The target is a GNAT family acetyltransferase from Abiotrophia.

Target sequence: MKAIGTQSLITEDLILRRFELSDAPAMFSNWAGRPDNVTYLTWPAHADLSVTQATLERWVAAYQDGDTFKWAITLKSQPDQVIGDISGVGYDPATNSITIGYVLGRDYWGKGYMTQALIAVSRFFLQEADINRLRATHDTANPGSGRVMQKAGFHFEGILRQAGCNNQGIVDSAYYSLLKSDL

Starting minibinder sequence: MSEVYERFLSLLRRERRSRNAAIRRAADFYLDQVDQYRRTGGGGRFSYFASDDLFYAYMREHFLRQVDRIRR

In silico complex, binder last:
Amino acid sequence: MKAIGTQSLITEDLILRRFELSDAPAMFSNWAGRPDNVTYLTWPAHADLSVTQATLERWVAAYQDGDTFKWAITLKSQPDQVIGDISGVGYDPATNSITIGYVLGRDYWGKGYMTQALIAVSRFFLQEADINRLRATHDTANPGSGRVMQKAGFHFEGILRQAGCNNQGIVDSAYYSLLKSDL
Amino acid sequence: MSEVYERFLSLLRRERRSRNAAIRRAADFYLDQVDQYRRTGGGGRFSYFASDDLFYAYMREHFLRQVDRIRR
């Protein structure tokens, strides 16, 4: 892994950039404060804007570390309006692998945005950051996340029963992967 | 360490000795979640928690719901 940190990425419709403290209102309103947006996620919707502000303070501070990989998703047409988050976490040096997690504000679903973001971040990790393997997982009750992974070229590996924990409790997790050699 | 953390660990350690095998397994699962959180410094999939106490309170509520479900 090259510890090059979060580098800006551009897709057909998106700019993927570092989060800024000023992103808190849009983040809160578009996804972090929305209970219906976090059904299958591992954290509760933020109760108020101050929770989102405190969260962003921790994220912005983390960018000084070259192993921080966390992108704000924005539209080219409105690059100051964050609509989601995509990140790489859990680097495993034994297999040179990283896990990708993401969330998109519900109002922005169904437009191919997360697929664009996942492809761009995957290519960044496999081609620029010297990562060999990407992992992505989702609650089996949330098949839309699996469709995004399939469209981005990820390979289904199986279901780990009762291996996940999210707002629904203990859940079954579907596992996907993408290798550098798949590109 | 905070009172929220100590109360949660005390609860998990007590329920780990439960006569109910499903409750013991749930307590072990949530102990592992706490260990993962601490190893990452609240990073990774836990990064949306604004503070450690918010994480511990959330996990405690999750665990208690699971215990209630098992005891029904």
């Amino acid at each position: 892994m090259k510890a090059i940190g979060t580098q800006s990425l551009i897709t057909e419709d998106l700019i993927l950039r570092r989060f800024e403290l000023s992103d808190a209102p849009a983040m809160f309103s578009n996804w972090a404060g929305r209970p219906d947006n976090v059904t299958y996620l591992t954290w509760p919707a933020h109760a108020d804007l101050s929770v989102t502000q405190a969260t962003l303070e921790r994220w912005v501070a983390a960018y000084q570390d070259g192993d921080t990989f966390k992108w704000a998703i924005t539209l080219k047409s409105q690059p100051d309006q964050v609509i989601g988050d995509i990140s790489g976490v859990g680097y495993d040096p034994a297999t040179n692998s990283i896990t990708i997690g993401y969330v998109l504000g519900r109002d922005y679903w169904g437009k191919g945005y997360m697929t664009q973001a996942l492809i761009a971040v995957s290519r960044f990790f496999l081609q620029e950051a010297d990562i060999n393997r990407l992992r992505a997982t989702h609650d089996t009750a949330n098949p839309g996340s699996g469709r995004v992974m399939q469209k981005a070229g990820f390979h289904f590996e199986g279901i780990l029963r009762q291996a996940g924990c999210n707002n629904q409790g203990i859940v079954d997790s579907a596992y996907y992967s993408l290798l550098k050699s798949d590109l | 360490m905070s009172e929220v953390y100590e109360r949660f660990l005390s609860l998990l350690r007590r329920e780990r000795r439960s006569r109910n095998a499903a409750i013991r397994r749930a307590a072990d699962f949530y102990l592992d979640q706490v260990d993962q959180y601490r190893r990452t410094g609240g990073g990774g999939r836990f990064s949306y928690f604004a503070s450690d106490d918010l994480f511990y309170a959330y996990m405690r509520e999750h665990f208690l719901r699971q215990v209630d479900r098992i005891r029904r």

All structures and changes in binding described here are computed predictions, not measurements.

## Round 1: positions 30, 50 and 52

The starting binder, the first template, receives p.Tyr30Leu, p.Ala50Glu and p.Asp52Ser. Its Tyr30 rests against target Cys165, its Ala50 meets target Val51 and makes a backbone hydrogen bond to target Arg58, and its Asp52 grazes that arginine.

Computed binding goes down sharply, and the swaps are dropped. Binder Leu30 and Glu50 only skim the target, while Ser52 has no lasting partner. Looser packing may be responsible, though no swap can be singled out.

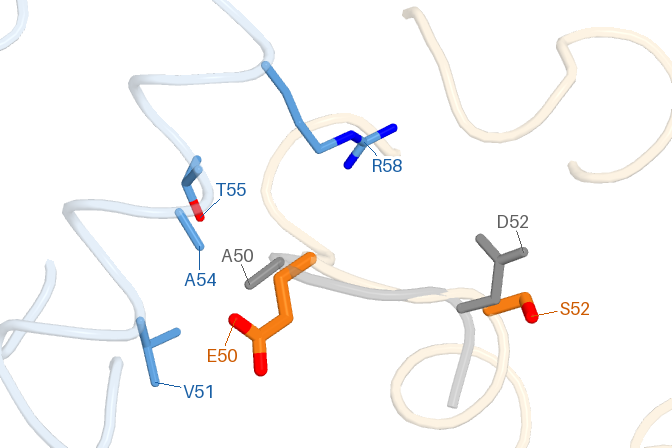
Swaps p.Ala50Glu and p.Asp52Ser near target Val51 and Arg58, with old side chains gray, new ones orange and target residues blue. These views use one predicted model apiece and draw its polar contacts as dashes; the description keeps to bonds found in a majority of the models.

## Round 2: positions 44, 45 and 48

The swaps p.Gly44Phe, p.Arg45Asn and p.Tyr48Ile all fall in the loop between binder helices 2 and 3. Binder Gly44 brushes target Val89, and binder Arg45 bonds through its backbone to target Thr42. Binder Tyr48 nestles among target Met27, Trp43, Trp59 and Asp85, hydrogen-bonding to Trp31 and Asp85.

The modelled interaction gets much weaker, so the template stands. The variant cannot be placed reliably on the target, leaving no contacts to interpret.

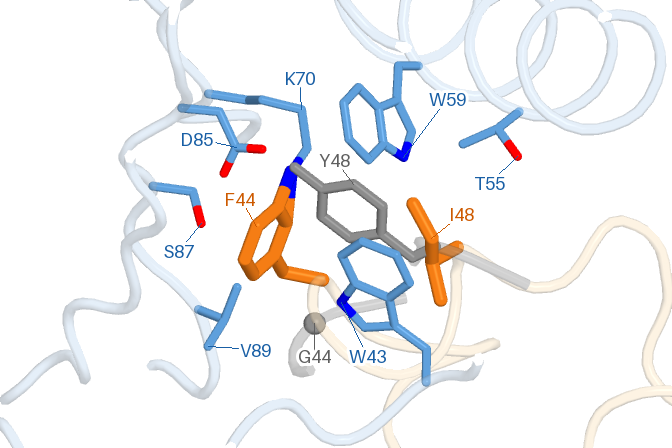
Swaps p.Tyr48Ile and p.Gly44Phe, with target Trp43, Trp59, Asp85 and Val89.

## Round 3: positions 37, 42 and 48

Here p.Tyr37Met and p.Gly42Trp replace binder residues that just reach target Arg58, while p.Tyr48Trp replaces the tyrosine in the target's tryptophan-lined pocket.

The result is a steep fall in computed binding, and nothing is kept. Binder Trp48 extends to target Val103 but lacks the hydrogen bonds to Trp31 and Asp85. Binder Ser47 and Ala50 also lose contacts, suggesting an unsettled loop.

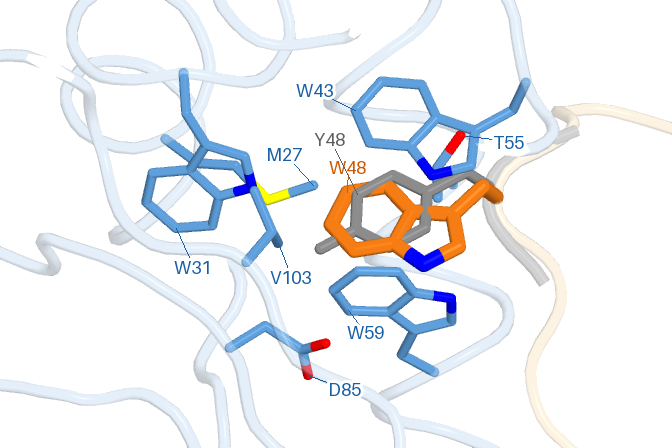
Swap p.Tyr48Trp among target Trp31, Trp43, Asp85 and Val103.

## Round 4: positions 29, 42 and 58

This round combines p.Phe29Tyr, p.Gly42Asp and p.Tyr58Ser. Binder Phe29, in helix 2, lies against target Cys165 and Ile170, and binder Gly42 grazes target Arg58. Binder Tyr58, in helix 3, covers target Thr42, Trp43 and Pro44 and hydrogen-bonds to Asn167.

Computed binding goes down heavily, and the template is retained. No dependable arrangement of the complex emerges, so blaming the lost ring at binder position 58 is only a guess.

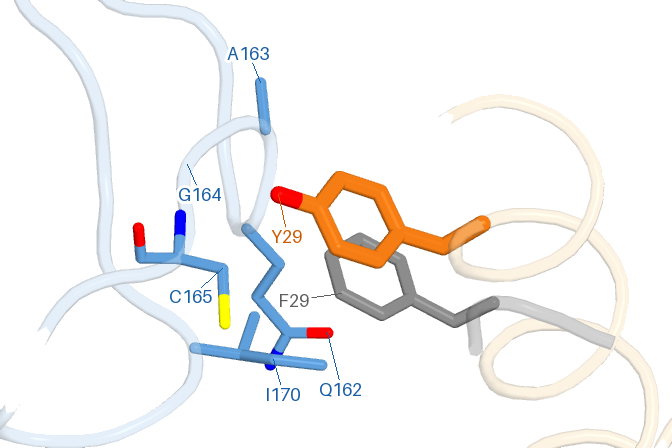
Swap p.Phe29Tyr beside target Ala163, Cys165 and Ile170.

## Round 5: position 48

A lone swap, p.Tyr48Ala, changes the binder residue that fills the pocket and bonds to target Trp31 and Asp85.

The modelled interaction gets weaker, and tyrosine stays. Alanine retains only a contact with target Trp43 and the backbone hydrogen bond to target His46. The tyrosine side chain therefore matters, probably through both its ring and its hydroxyl.

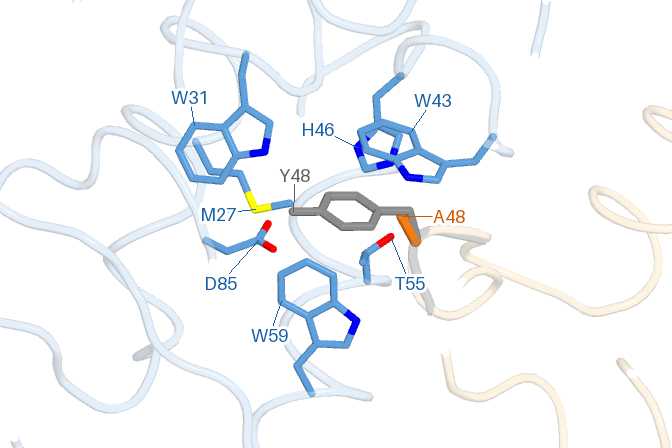
Swap p.Tyr48Ala, with target Trp31, Trp43, His46 and Asp85.

## Round 6: positions 25, 50 and 62

Next come p.Arg25His, p.Ala50Pro and p.His62Met. Binder Arg25 has no regular partner, and binder Ala50 meets target Val51 and Arg58. Binder His62 touches target Asn167 and bonds to the backbone of target Asn166.

Computed binding goes up, and this variant becomes the template. Binder Pro50 sits against target Val51 and Ala54, binder Met62 keeps the Asn167 contact, and binder His25 remains free. Binder Gln33 also settles against target Cys165. Proline may suit the small nonpolar patch and stiffen the loop, but its contribution is not isolated.

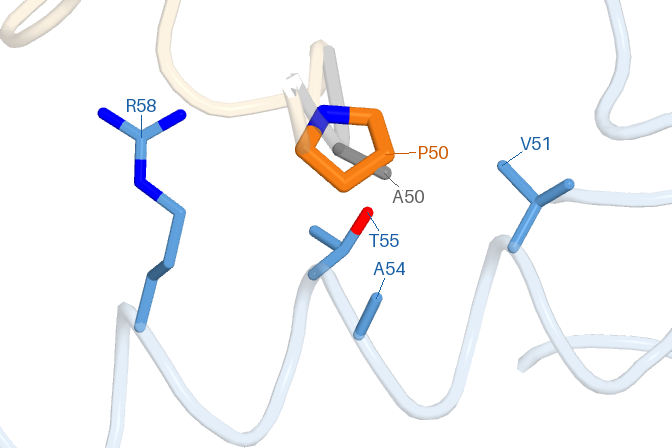
Swap p.Ala50Pro beside target Val51, Ala54 and Arg58.

## Round 7: position 29

The swap p.Phe29Met replaces a binder ring lying across target Ala163, Gly164, Cys165 and Ile170.

With methionine the modelled interaction gets stronger, and the swap joins the template. Binder Met29 keeps these partners except Cys165, which binder Tyr30 now covers. Binder His25 reaches target Ile170 and hydrogen-bonds to the backbone of target Gln162. A flexible side chain may let helix 2 settle better against this target loop.

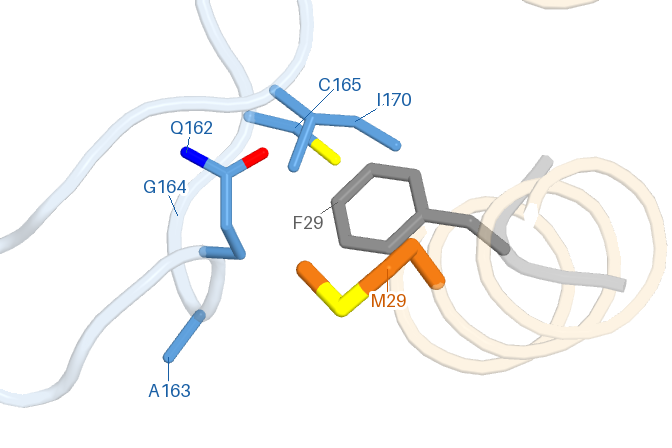
Swap p.Phe29Met, with target Gln162, Ala163, Gly164 and Ile170.

## Round 8: positions 29, 33 and 45

The template receives p.Met29Leu, p.Gln33Asn and p.Arg45Gln. Its Met29 touches target Ala163, Gly164 and Ile170, its Gln33 meets target Cys165, and its Arg45 holds target Thr42 by packing and a backbone bond.

Computed binding goes up, and all three swaps are carried forward. Binder Leu29 contacts target Ala163, Cys165 and Ile170, the shorter Asn33 only grazes that cysteine, and binder Gln45 preserves the hold on Thr42. Leucine's fit to a largely nonpolar surface is a plausible but unproven reason.

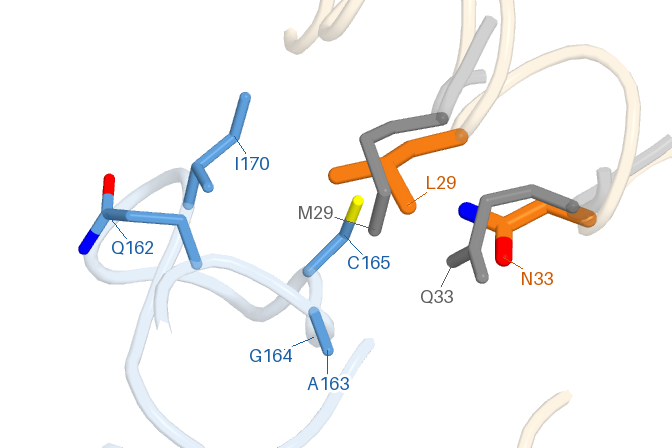
Swaps p.Met29Leu and p.Gln33Asn near target Ala163, Cys165 and Ile170.

## Round 9: positions 25, 48 and 58

The swaps are p.His25Arg, p.Tyr48Ala and p.Tyr58Phe. Binder His25 bonds to target Gln162, binder Tyr48 fills the pocket, and binder Tyr58 lies on target Trp43 and Pro44 while bonding to Asn167.

A much weaker modelled interaction leaves the template unchanged. The pocket is largely vacated, and the bonds to target Gln162 and Asn167 disappear. The loss exceeds that from p.Tyr48Ala alone, hinting that the other swaps add damage, although the template has changed since round 5.

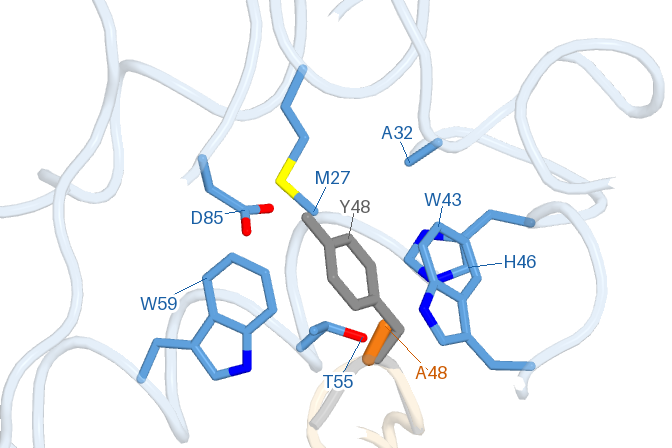
Swap p.Tyr48Ala among target Met27, Trp43, Trp59 and Asp85.

## Round 10: positions 44, 47 and 52

This variant carries p.Gly44Pro, p.Ser47Ala and p.Asp52Lys. In the template, Gly44 brushes target Val89, Ser47 rests on target Trp59 and hydrogen-bonds to target Lys70, and Asp52 forms a salt bridge with target Arg58.

Computed binding goes far down, and the set is discarded. Binder Pro44 presses against Val89, but binder Ala47 loses the Lys70 bond and binder Lys52 disengages. Removing partners of two positively charged target residues may be costly, as may proline's constraint on the loop.

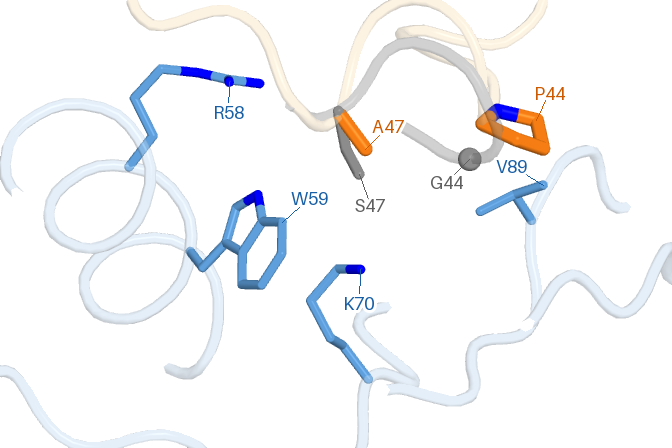
Swaps p.Ser47Ala and p.Gly44Pro, with target Arg58, Trp59, Lys70 and Val89.

## Round 11: positions 48, 49 and 52

Aliphatic side chains arrive through p.Tyr48Leu, p.Phe49Ile and p.Asp52Leu. They replace the binder's pocket tyrosine, a ring lying on target Trp43 and Pro44, and the salt-bridge partner of target Arg58.

The modelled interaction gets weaker, and the template holds. Binder Leu48 and Ile49 preserve much of the packing, but the bonds to target Trp31 and Asp85 are gone, as is the salt bridge. Nonpolar contact apparently cannot replace this polar pairing.

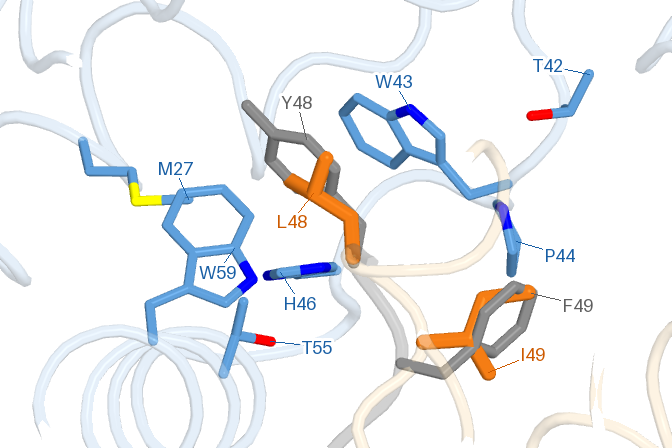
Swaps p.Tyr48Leu and p.Phe49Ile near target Met27, Trp43, Pro44 and Trp59.

## Round 12: positions 29, 46 and 47

The round brings together p.Leu29Pro, p.Phe46Ile and p.Ser47Lys. Binder Leu29 touches target Ala163, Cys165 and Ile170, binder Phe46 meets target Thr42, and binder Ser47 engages target Trp59 and Lys70.

Computed binding drops markedly, so none is adopted. Binder Pro29 retains only Ile170, binder Ile46 leaves Thr42, and binder Lys47 places its positive charge beside target Arg58. Charge repulsion and a proline-distorted helix are both likely contributors.

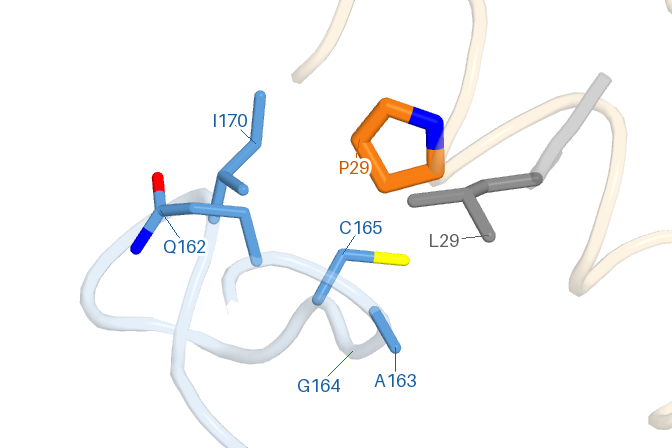
Swap p.Leu29Pro beside target Ala163, Cys165 and Ile170.

## Round 13: position 45

With p.Gln45Arg, the starting residue returns where the binder's glutamine contacts target Thr42.

Computed binding is essentially unchanged, and the template keeps glutamine. Arginine preserves the Thr42 contacts and adds a hydrogen bond to the backbone of target Cys165, without evident benefit. This suggests that the gain in round 8 comes from binder position 29, 33 or both.

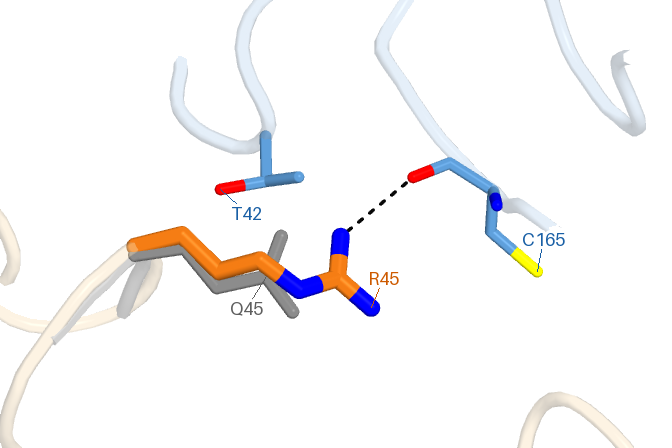
Swap p.Gln45Arg, with target Thr42 and Cys165.

## Round 14: positions 46, 48 and 58

The swaps p.Phe46Leu, p.Tyr48Phe and p.Tyr58Arg alter three aromatic binder residues. The first touches target Thr42, the second bonds to target Trp31 and Asp85, and the third spans target Trp43, Pro44 and Asn167.

Together they make the modelled interaction weaker and are set aside. Binder Phe48 packs like tyrosine but has no hydroxyl for the pocket's hydrogen bonds. Binder Arg58 loses target Trp43, and binder Leu46 shifts toward target Trp59 and Lys70. The missing hydroxyl is one of several possible causes.

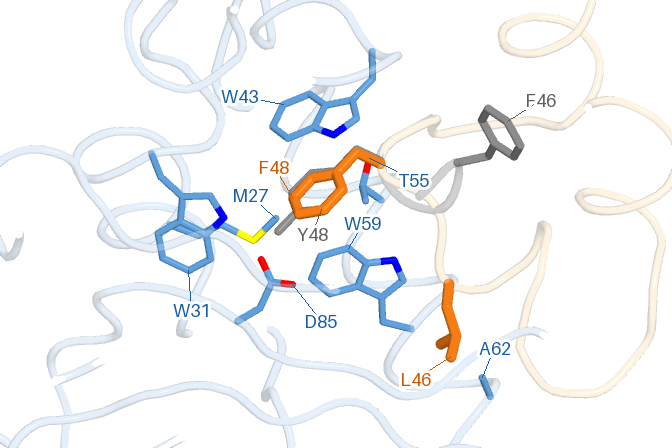
Swaps p.Tyr48Phe and p.Phe46Leu near target Trp31, Trp59 and Asp85.

## Round 15: positions 51, 58 and 66

Now the binder takes p.Ser51Tyr, p.Tyr58Asn and p.Gln66Met. Its Ser51 skims target Arg58, its Tyr58 engages target Trp43, Pro44 and Asn167, and its Gln66 rests on target Ile170.

The modelled interaction gets far weaker, and the template remains. Binder Tyr51 finds target Ala54 and binder Met66 keeps Ile170, but binder Asn58 touches only Pro44. Asparagine is probably too short to bridge the surfaces that tyrosine joins, though the other swaps may share the blame.

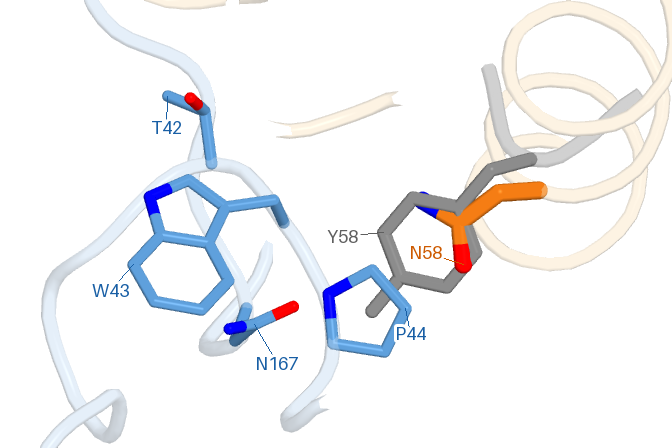
Swap p.Tyr58Asn beside target Trp43, Pro44 and Asn167.

## Round 16: position 48

On its own, p.Tyr48Trp replaces the binder tyrosine that sits in the pocket, bonded to target Trp31 and Asp85.

Computed binding goes down, and tyrosine is retained. Tryptophan keeps every packing partner and adds target Val103, yet forfeits the side-chain hydrogen bonds. The pocket seems to value a well-placed hydroxyl above extra bulk.

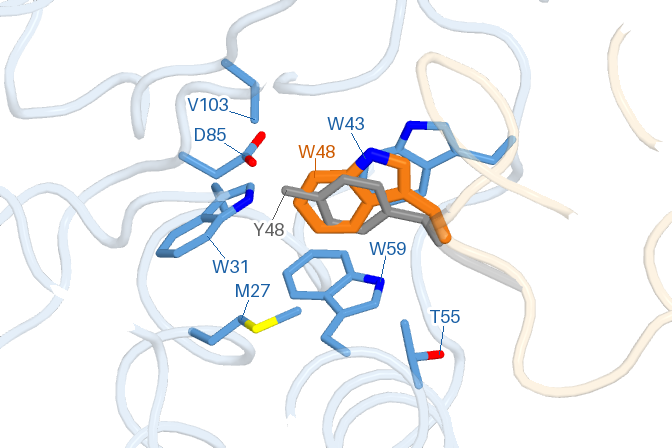
Swap p.Tyr48Trp, with target Trp31, Trp59, Asp85 and Val103.

## Round 17: position 44

The swap p.Gly44Ser adds a small side chain where the binder loop brushes target Val89.

A weaker modelled interaction follows, so glycine stays. Serine makes the same faint contact, while binder Ser47 loses its packing against target Trp59 and its bond to target Lys70. Glycine may permit a backbone shape that positions the residues after it.

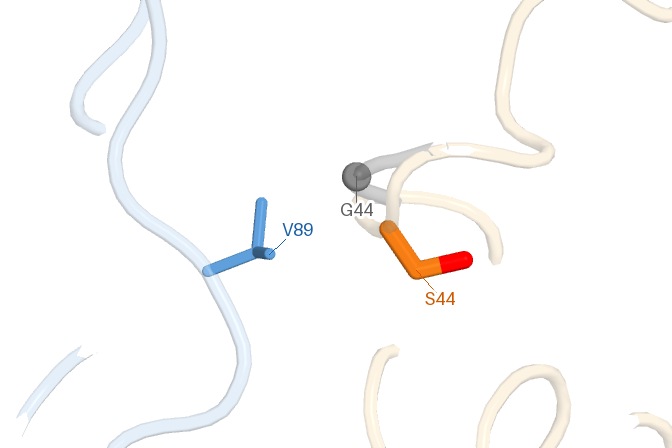
Swap p.Gly44Ser beside target Val89.

## Round 18: position 62

In binder helix 3, p.Met62Arg replaces a methionine resting against target Asn167.

Computed binding holds about level, and the swap is not taken up. Arginine hydrogen-bonds to the backbones of target Thr42, Cys165 and Asn166, while binder Leu29 loses its contact with Cys165. The new bonds may only repay the cost of ordering and desolvating a long, charged side chain.

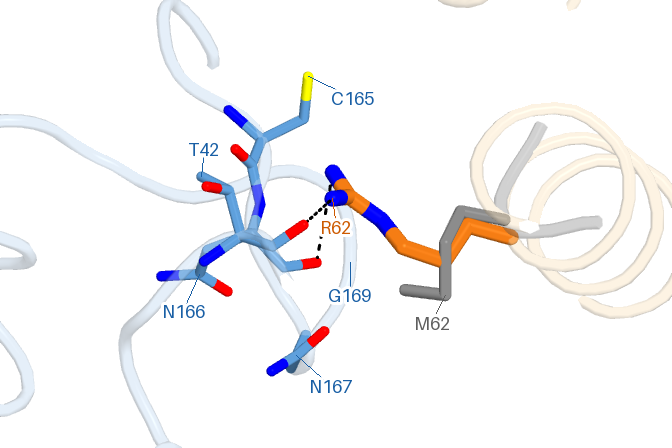
Swap p.Met62Arg near target Thr42, Cys165, Asn166 and Asn167.

## What the predictions favor

The best design is the template from round 8, whose modelled interaction is much stronger than that of the start. It carries p.Arg25His, p.Phe29Leu, p.Gln33Asn, p.Arg45Gln, p.Ala50Pro and p.His62Met, and its interface is predicted with confidence.

Final sequence: MSEVYERFLSLLRRERRSRNAAIRHAADLYLDNVDQYRRTGGGGQFSYFPSDDLFYAYMREMFLRQVDRIRR

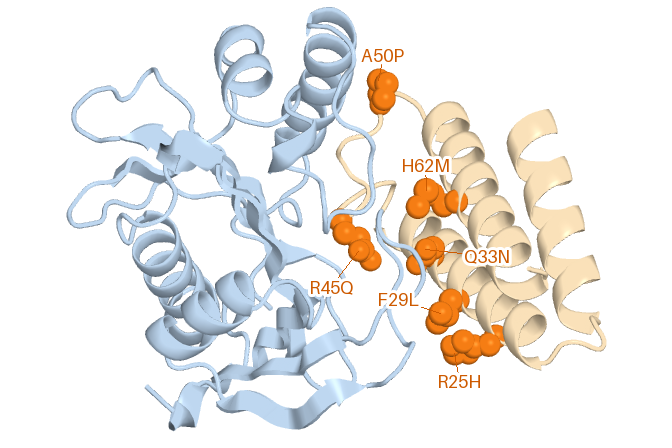
The final complex, with the target pale blue, the binder pale orange and side chains that differ from the start as orange spheres.

The predictions most clearly favor tyrosine at binder position 48, with its ring in the tryptophan-lined pocket and its hydroxyl paired with target Trp31 and Asp85. Around it, the preferred binder has a flexible Gly44 and, on the less certain evidence of grouped swaps, a small polar Ser47, an aromatic Phe49, a compact Pro50 and an acidic Asp52 facing target Arg58.

The binder's helices engage the target loop from Gln162 to Ile170. Here the predictions favor methionine or leucine over phenylalanine at binder position 29, with His25 bonding nearby, and a tyrosine at binder position 58 that links target Trp43 and Pro44 to Asn167. Binder positions 45 and 62 tolerate arginine, but its extra hydrogen bonds bring no clear computed gain.

The models argue against replacing the pocket tyrosine or the loop's Gly44. More tentatively, they discourage losing the ring at binder position 58, putting proline in helix 2 and placing positive charge near target Arg58.